Client: The target is the DUF1330 domain-containing protein from Actinobacillus ureae: MPIHLRIIFIKSFYGVVKMKKSLAVILLGITAFAQAESVKPAYVIGETEVLDIDKLQPYRTKMPETLKPYGGRFLARGAEPIMVEGQASKWRVVIIGFDNLALAKEWYGSVAYSAIRPIRQSSTNSRVMIVEGLPAETK

The starting nanobody, numbered sequentially along its chain, is: QVQLQESGGGLVQPGGSLRLSCAASGSTFNIYVMGWYRQAPGKQRELVAAIDDKGNTAYADSVKGRFTISRDNAKNTVYLQMNSLKPEDTAVYYCTAILGPFGRAYWGQGTQVTVSS

Predicted starting complex, target first:
């Protein structure tokens, strides 16, 4: 075997090993990045001025049950905010946590919640928004 | 805009049946959720039943097994079959419609159901 063929063979084998190591590092980095992105909580934030508290009561009674299949958790429920800047408001704040954005959207669009949502909408002035949070590991 | 028209209310004896209908008009969008509420004199308005565009349903405990909600998506119409009616089912029944998962609710003007011997 000529020396050139042995050198070419060794270079080709070393290049293949080096590329495999580089591909493994890239693949591990991609996997870790993808896993970090999949852990993002979501928050439903409601800002509500109650127009008719008696009319609202059936919604308040039923709404917690609609959260259970989606793992929704109250983080604040009707708290009156302490206004530290800006104009005072009479609205109250509800914050509901979910393990991810899909669960929050599925809850809000569920037949169980949609069935009672008209009571809230006719007895309050409100804004409701869904905000995706940061992964727990991004502090 | 969407207009809702209820029909099928009336007077019926205990144990009887009625079928309510509600047709939605004025919208070219598919209606996401249609439903029925009721309000008896001196009482709060309460959910009776709701159905989404995929056929998933929700019922009040007081009507489950006696009432059946259904819909015809081609007609944008919701139905409430009410069987084994009781005096406590006496109320004005309101139709509702929600145009999208985040949309506002529209209300009908209501139809009276009276269950009396």
């Amino acid at each position: 075997m000529p020396i050139h063929l042995r050198i070419i063979f060794i270079k080709s084998f070393y290049g293949v090993v080096k590329m495999k190591k580089s591909l493994a590092v890239i693949l591990l980095g991609i996997t870790a990045f993808a896993q970090a992105e999949s852990v993002k909580p979501a928050y439903v934030i409601g800002e509500t001025e109650v127009l008719d508290i008696d009319k609202l009561q059936p919604y308040r009674t039923k709404m917690p049950e609609t959260l259970k299949p989606y793992g929704g958790r109250f983080l604040a429920r009707g708290a009156e905010p302490i206004m530290v800047e800006g104009q005072a408001s009479k609205w109250r704040v509800v914050i509901i946590g979910f393990d991810n954005l899909a669960l929050a959207k599925e809850w809000y669009g569920s037949v169980a919640y949609s069935a009672i949502r008209p009571i809230r909408q006719s007895s309050t002035n409100s804004r409701v928004m869904i905000v995706e949070g940061l992964p727990a590991e991004t502090k | 805009q969407v207009q809702l028209q209820e029909s099928g209310g009336g007077l019926v004896q205990p144990g009887g049946s009625l079928r309510l209908s509600c047709a939605a008009s004025g919208s070219t969008f598919n209606i996401y959720v249609m439903g029925w509420y009721r309000q008896a004199p001196g009482k709060q308005r309460e959910l009776v039943a709701a159905i989404d565009d995929k056929g998933n349903t929700a019922y009040a405990d007081s009507v489950k097994g006696r009432f059946t909600i259904s819909r015809d998506n081609a007609k944008n119409t919701v139905y409430l079959q009410m069987n084994s009616l009781k005096p406590e089912d006496t109320a004005v029944y309101y139709c509702t419609a929600i145009l999208g998962p985040f949309g506002r609710a529209y209300w009908g003007q209501g139809t009276q159901v009276t269950v009396s011997s």

Consultant: All the structures and binding effects here are computed predictions, not measurements.

Client: What does Arg104→Lys do in the binder's CDR3, where the arginine only grazes target Gln121?

Consultant: Predicted binding is essentially unchanged. Lysine keeps the positive charge and the same faint contact, so the position probably contributes little. The starting design remains the current lead.

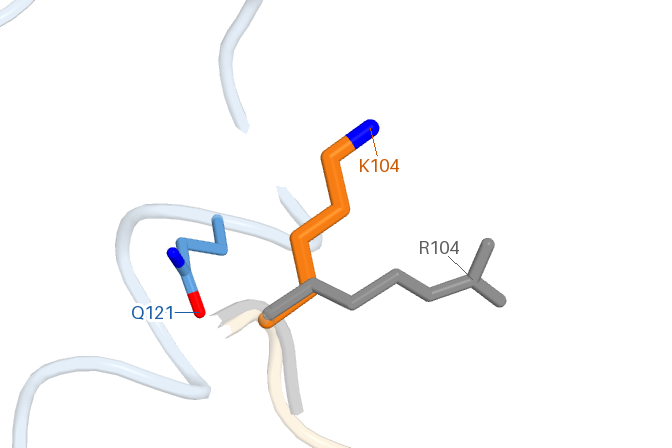
Arg104→Lys near target Gln121, with the old side chain gray, the new one orange and target residues blue. These views use one predicted model apiece and draw its polar contacts as dashes; some don't hold up in repeat predictions, and the text doesn't count them.

Client: How about Asn56→Val with Gly103→Ser? Asn56 in CDR2 rests against target Val111, and the backbone of Gly103 in CDR3 hydrogen-bonds to target Arg117.

Consultant: This mutant is predicted to bind about as well, so the lead stays. Both contacts survive. Binder Arg104 gains a hydrogen bond to the backbone of target Gln121, while binder Gln44 loses target Asp54 and Pro58. The gains and losses may cancel.

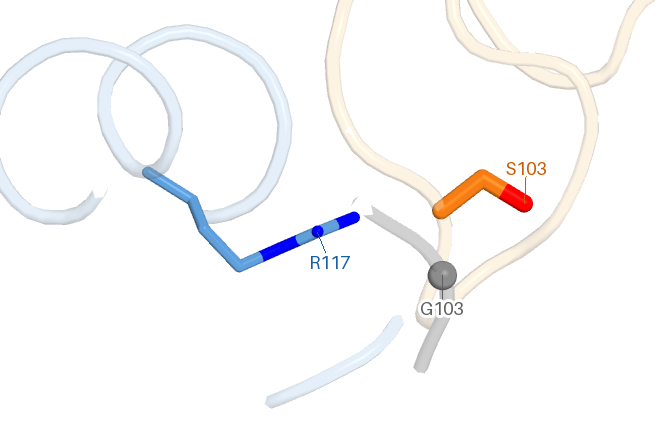
Gly103→Ser beside target Arg117.

Client: And Ala50→Ile in CDR2, where the alanine sits against target Ala115?

Consultant: It is predicted to bind worse and is dropped. Isoleucine reaches target Val111 and Ser114 as well as Ala115, but binder Ile98 loses Ser114. A branched side chain may crowd a spot that suits a methyl group, so touching more need not mean fitting better.

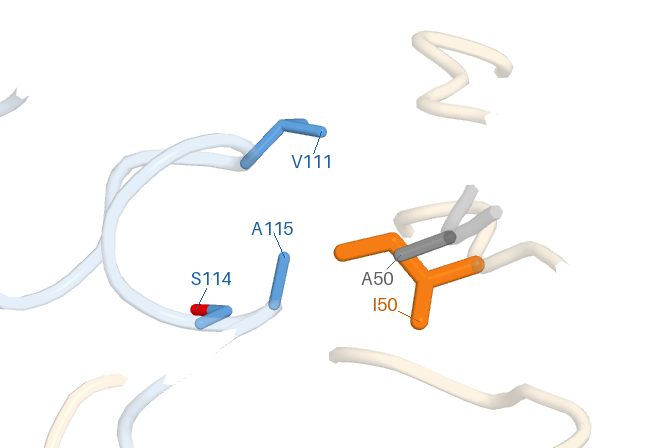
Ala50→Ile with target Val111, Ser114 and Ala115.

Client: What about Pro101→Ile with Phe102→Gly in CDR3? The proline's backbone hydrogen-bonds to target Arg117, and the phenylalanine leans on target Tyr108.

Consultant: Predicted binding is improved, and this becomes the current lead. Ile101 takes over the Tyr108 contact, giving up the Arg117 bond, and the backbone of Gly102 bonds to target Gln121. Removing the ring may let the loop settle closer, though the two substitutions share the result.

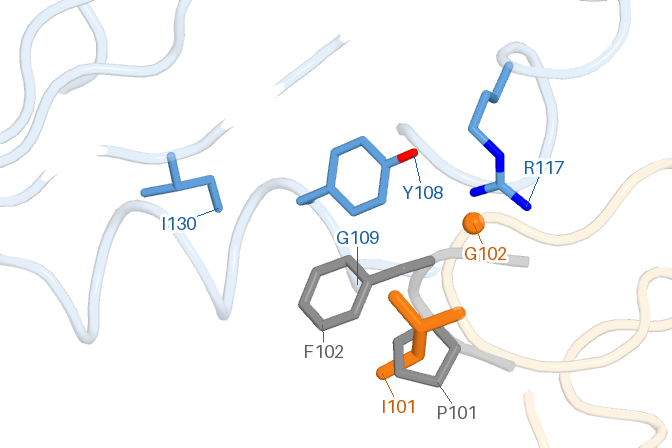
Phe102→Gly and Pro101→Ile with target Tyr108, Gly109, Arg117 and Ile130.

Client: Ala105 in CDR3 touches target Pro118. What happens with Ala105→Thr?

Consultant: The mutant is predicted to bind better, so Thr105 joins the lead. It still meets Pro118, and binder Ile98 regains target Ser114, although backbone bonds from Gly102 to target Gln121 and from Gly103 to target Arg117 disappear. Threonine may cover the proline ring more fully, but the contacts alone don't explain the gain.

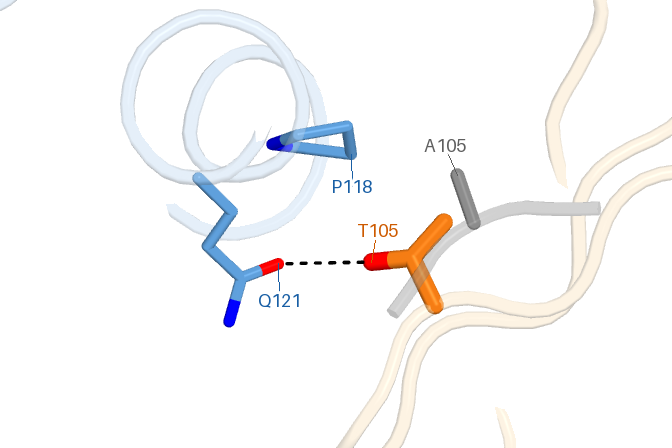
Ala105→Thr near target Pro118 and Gln121.

Client: Suppose Ala50→Leu comes with Ile98→Met. Ala50 touches target Ala115, and Ile98 in CDR3 lies against target Ser114 and Pro118.

Consultant: Predicted binding is greatly reduced, and neither is kept. Leu50 adds Ser114 and Met98 keeps isoleucine's partners, but the binder shifts: its Tyr37 loses target Ile119 and its Thr105 loses Pro118. Crowding at position 50 would fit the earlier isoleucine result, although methionine could also be responsible.

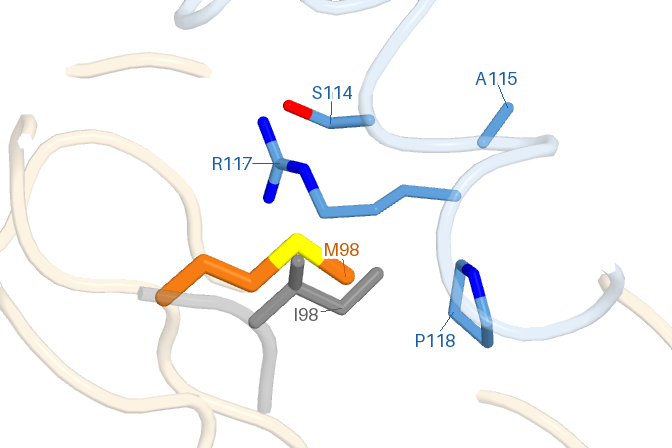
Ile98→Met with target Ser114, Ala115, Arg117 and Pro118.

Client: The backbone of Leu99 in CDR3 hydrogen-bonds to target Arg117. How does Leu99→Arg fare?

Consultant: There is no real change in predicted binding, or in the lead. Arginine makes the same bond, which doesn't involve its side chain, and that probably explains why a positive charge is tolerated.

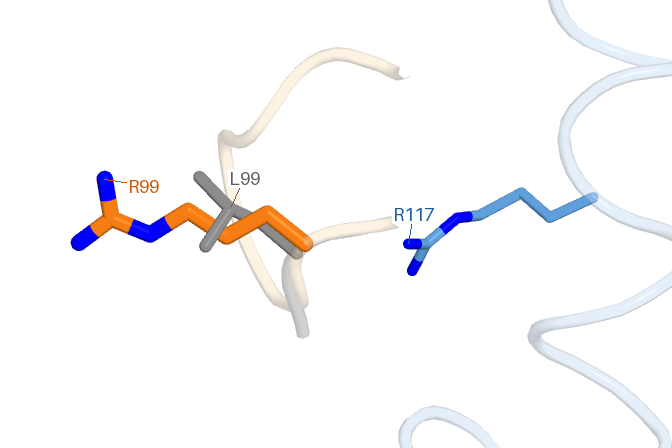
Leu99→Arg near target Arg117.

Client: And the opposite charge, Leu99→Asp, at that same backbone contact?

Consultant: Predicted binding is again about level, and leucine stays. The backbone bond persists, while binder Ile101 slips off target Tyr108. Aspartate forms no salt bridge with Arg117, suggesting that this side chain is poorly placed to use the charge.

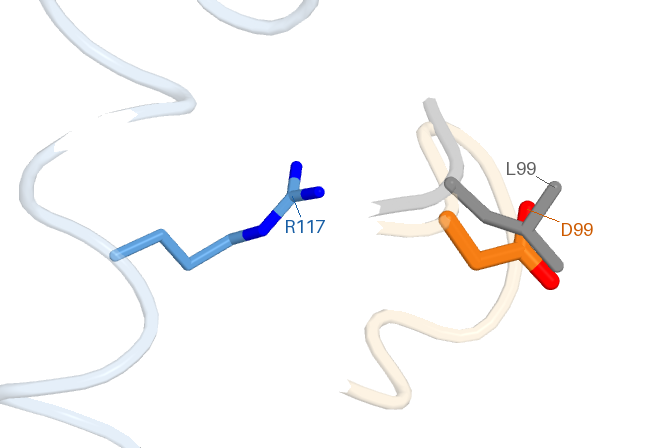
Leu99→Asp near target Arg117.

Client: What of Asp52→Lys plus Ile101→Leu? Asp52 in CDR2 contacts target Val111, and Ile101 contacts target Tyr108.

Consultant: That pair is predicted to bind much worse and is discarded. Both contacts remain, Lys52 adds a hydrogen bond to the backbone of target Gly109, and Leu101's backbone bonds to target Arg117. Binder Ile98 trades target Ser114 for Arg117. None of this accounts for the drop. The longer, oppositely charged lysine is a suspect, but it isn't isolated.

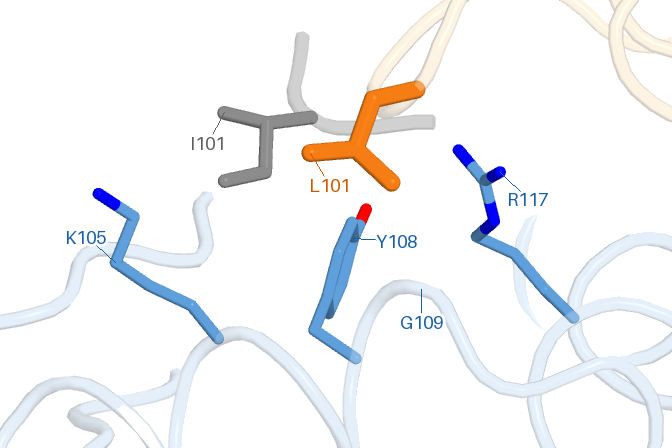
Ile101→Leu with target Lys105, Tyr108, Gly109 and Arg117.

Client: How about Val33→Ala with Gly103→Arg? Val33 in CDR1 has been resting on target Ser114, and Gly103's backbone now bonds to target Gln121.

Consultant: Predicted binding is sharply reduced, so the lead is retained. No reliable bound arrangement emerges, which leaves no new contacts to read. Alanine may remove useful packing, or arginine may bring unwelcome bulk and charge near target Arg117.

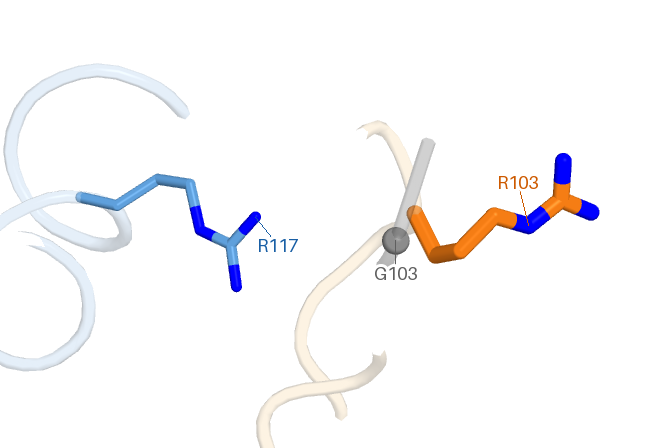
Gly103→Arg near target Arg117.

Client: What happens with Tyr32→His and Ile101→Pro? In the current lead, Tyr32 in CDR1 has no stable target contact, and Ile101 touches target Tyr108.

Consultant: This mutant is predicted to bind better and takes over as the current lead. His32 hydrogen-bonds to the backbone of target Gly109, and the restored proline keeps Tyr108. Binder Val33 gains target Val111, Ile98 moves from target Ser114 to Ala115, and Gly102 bonds to target Gln121 again. The smaller ring at 32 may seat better while proline stiffens the loop, but the credit can't be divided.

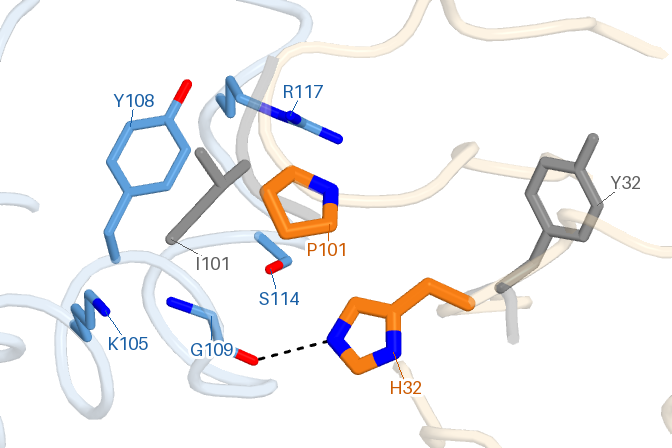
Ile101→Pro and Tyr32→His with target Lys105, Tyr108, Gly109, Ser114 and Arg117.

Client: Then what about His32→Tyr with Gly102→Phe? His32 bonds to target Gly109, and Gly102's backbone bonds to target Tyr108 and Gln121.

Consultant: Predicted binding falls steeply, and the lead stands. Tyr32 keeps the Gly109 bond, but Phe102 swaps glycine's hydrogen bonds for ring contact with Tyr108. Binder Val33 loses target Val111, and Gln44 loses target Asp54. Phenylalanine plausibly keeps the loop's backbone from its partners, though tyrosine may add to the cost.

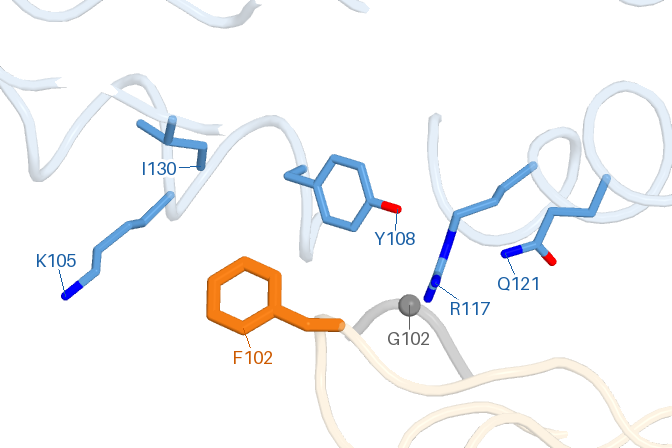
Gly102→Phe with target Lys105, Tyr108, Arg117, Gln121 and Ile130.

Client: And His32→Tyr paired with Asn56→Ser? The histidine has its bond to target Gly109, and the asparagine touches target Val111.

Consultant: The mutant is predicted to bind worse, so it isn't adopted. Both contacts persist, with tyrosine also pressing on Gly109. However, binder Val33 loses Val111, Ile98 loses target Ala115, and Leu99 loses its bond to target Arg117. The first two losses recur in both tyrosine reversions, hinting that the larger ring alters the seating, though serine's part is unknown.

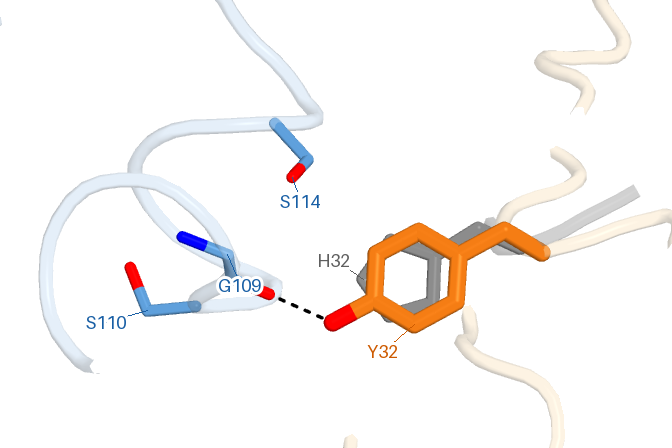
His32→Tyr with target Gly109, Ser110 and Ser114.

Client: What about Thr57→Ser and Leu99→Tyr? Thr57 in CDR2 just brushes target Val111, and Leu99 has its backbone bond to target Arg117.

Consultant: Predicted binding is much the same, and the lead carries on. Serine remains peripheral and tyrosine keeps the backbone bond. With positive, negative and aromatic replacements all tolerated, position 99 appears to work through its main chain.

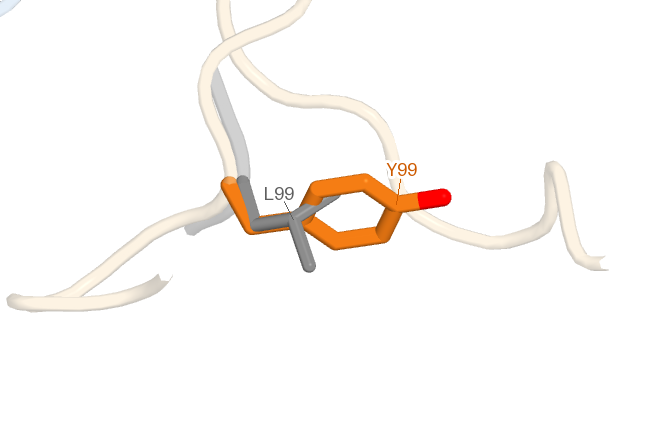
Leu99→Tyr, with no target residue close enough to be drawn.

Client: How does Asp52→Ala with Pro101→Ile do? Asp52 lies against target Val111, and Pro101 against target Tyr108.

Consultant: Predicted binding is reduced, and both substitutions are set aside. The new residues keep the same partners, so the contacts offer no explanation. Losing aspartate's polar group or proline's rigidity could each matter.

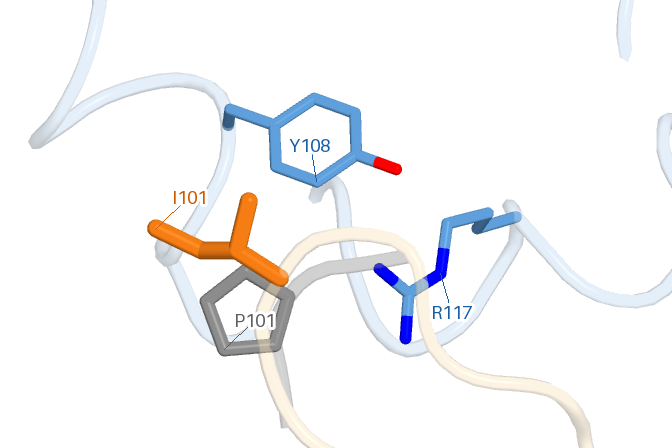
Pro101→Ile with target Tyr108 and Arg117.

Client: Gly103 now only skims target Arg117 and Gln121. What does Gly103→Val do?

Consultant: It is predicted to bind worse, so glycine stays. Valine is just as marginal, yet binder Leu99 loses its Arg117 bond, Val33 loses target Val111, and Ile98 slides from target Ala115 to Ser114. A branched residue probably distorts the loop, whereas the smaller serine was tolerated in an earlier pairing.

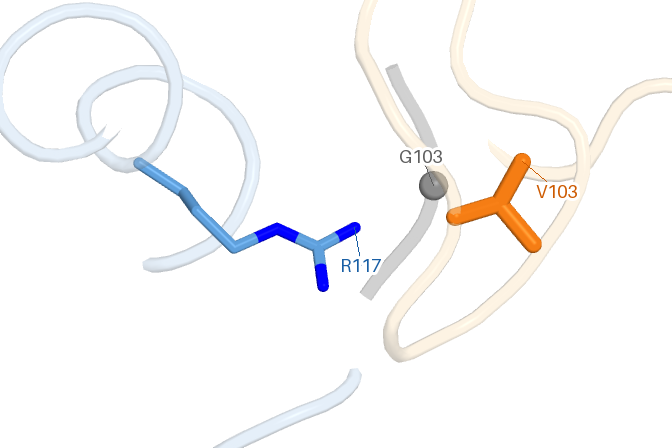
Gly103→Val near target Arg117.

Client: And Asp52→Phe alone, where the aspartate meets target Val111?

Consultant: Predicted binding is far poorer, and the lead is unchanged. The complex has no dependable modelled arrangement. A hydrophobic ring might seem a match for valine, but there is probably too little room for it.

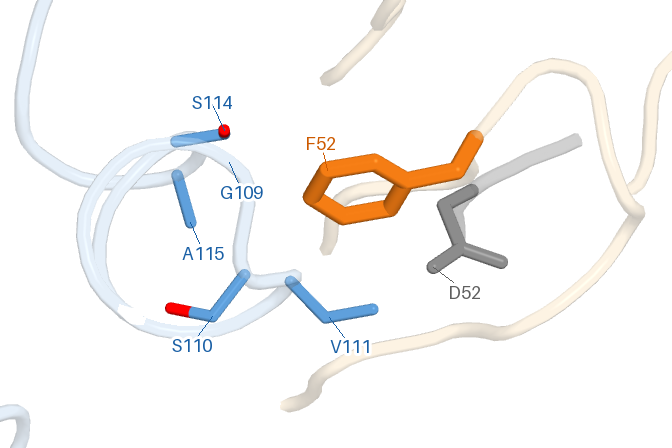
Asp52→Phe with target Gly109, Ser110, Val111, Ser114 and Ala115.

Client: Which design comes out best overall?

Consultant: The current lead, which differs from the start by Tyr32→His, Phe102→Gly and Ala105→Thr, with Pro101 restored. It is predicted to bind far better than the start, and its interface is modelled with confidence.

Its sequence is: QVQLQESGGGLVQPGGSLRLSCAASGSTFNIHVMGWYRQAPGKQRELVAAIDDKGNTAYADSVKGRFTISRDNAKNTVYLQMNSLKPEDTAVYYCTAILGPGGRTYWGQGTQVTVSS

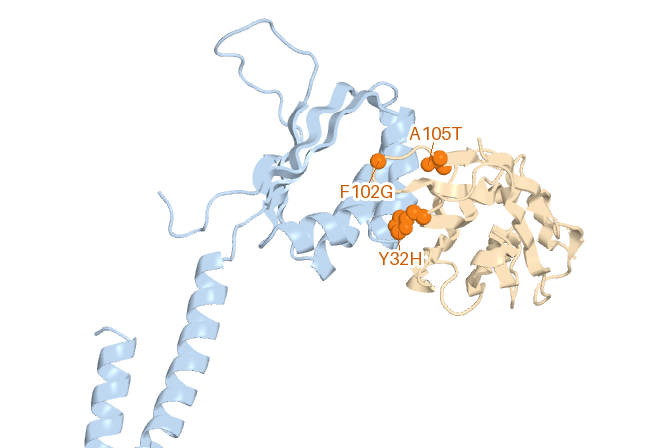
The whole final complex, with the target pale blue, the binder pale orange and the side chains that differ from the start as orange spheres.

Client: So what does this target want from a binder?

Consultant: The predictions favor a close fit along the target's largely helical stretch from Tyr108 to Gln121, made with modest side chains and backbone hydrogen bonds.

In CDR3, they favor hydrophobic Ile98 against target Ala115 and Pro118, Thr105 on Pro118, and Pro101 on Tyr108. The backbones of Leu99 and Gly100 bond to target Arg117, and that of Gly102 to Tyr108 and Gln121. Positions 102 and 103 do best kept small, while 99 accepts varied side chains and 104 takes either arginine or lysine.

In CDR1, the favored design has His32 bonding to the backbone of target Gly109, and Val33 covering target Val111 and Ser114. In CDR2, Asp52 and Asn56 meet Val111, and Ala58 meets target Ala112. Every mutant replacing Asp52 is predicted to bind worse, though only phenylalanine appears alone.

The framework contributes too, although no mutant tests it: Tyr37 bonds to the backbone of target Ala115 and touches Ile119, Leu47 rests on Ala115, and Gln44 bonds to the backbone of target Asp54.

Above all, the predictions favor avoiding added bulk at binder positions 50, 52 and 103, and probably at 32 and 102, even where a larger residue offers extra contact.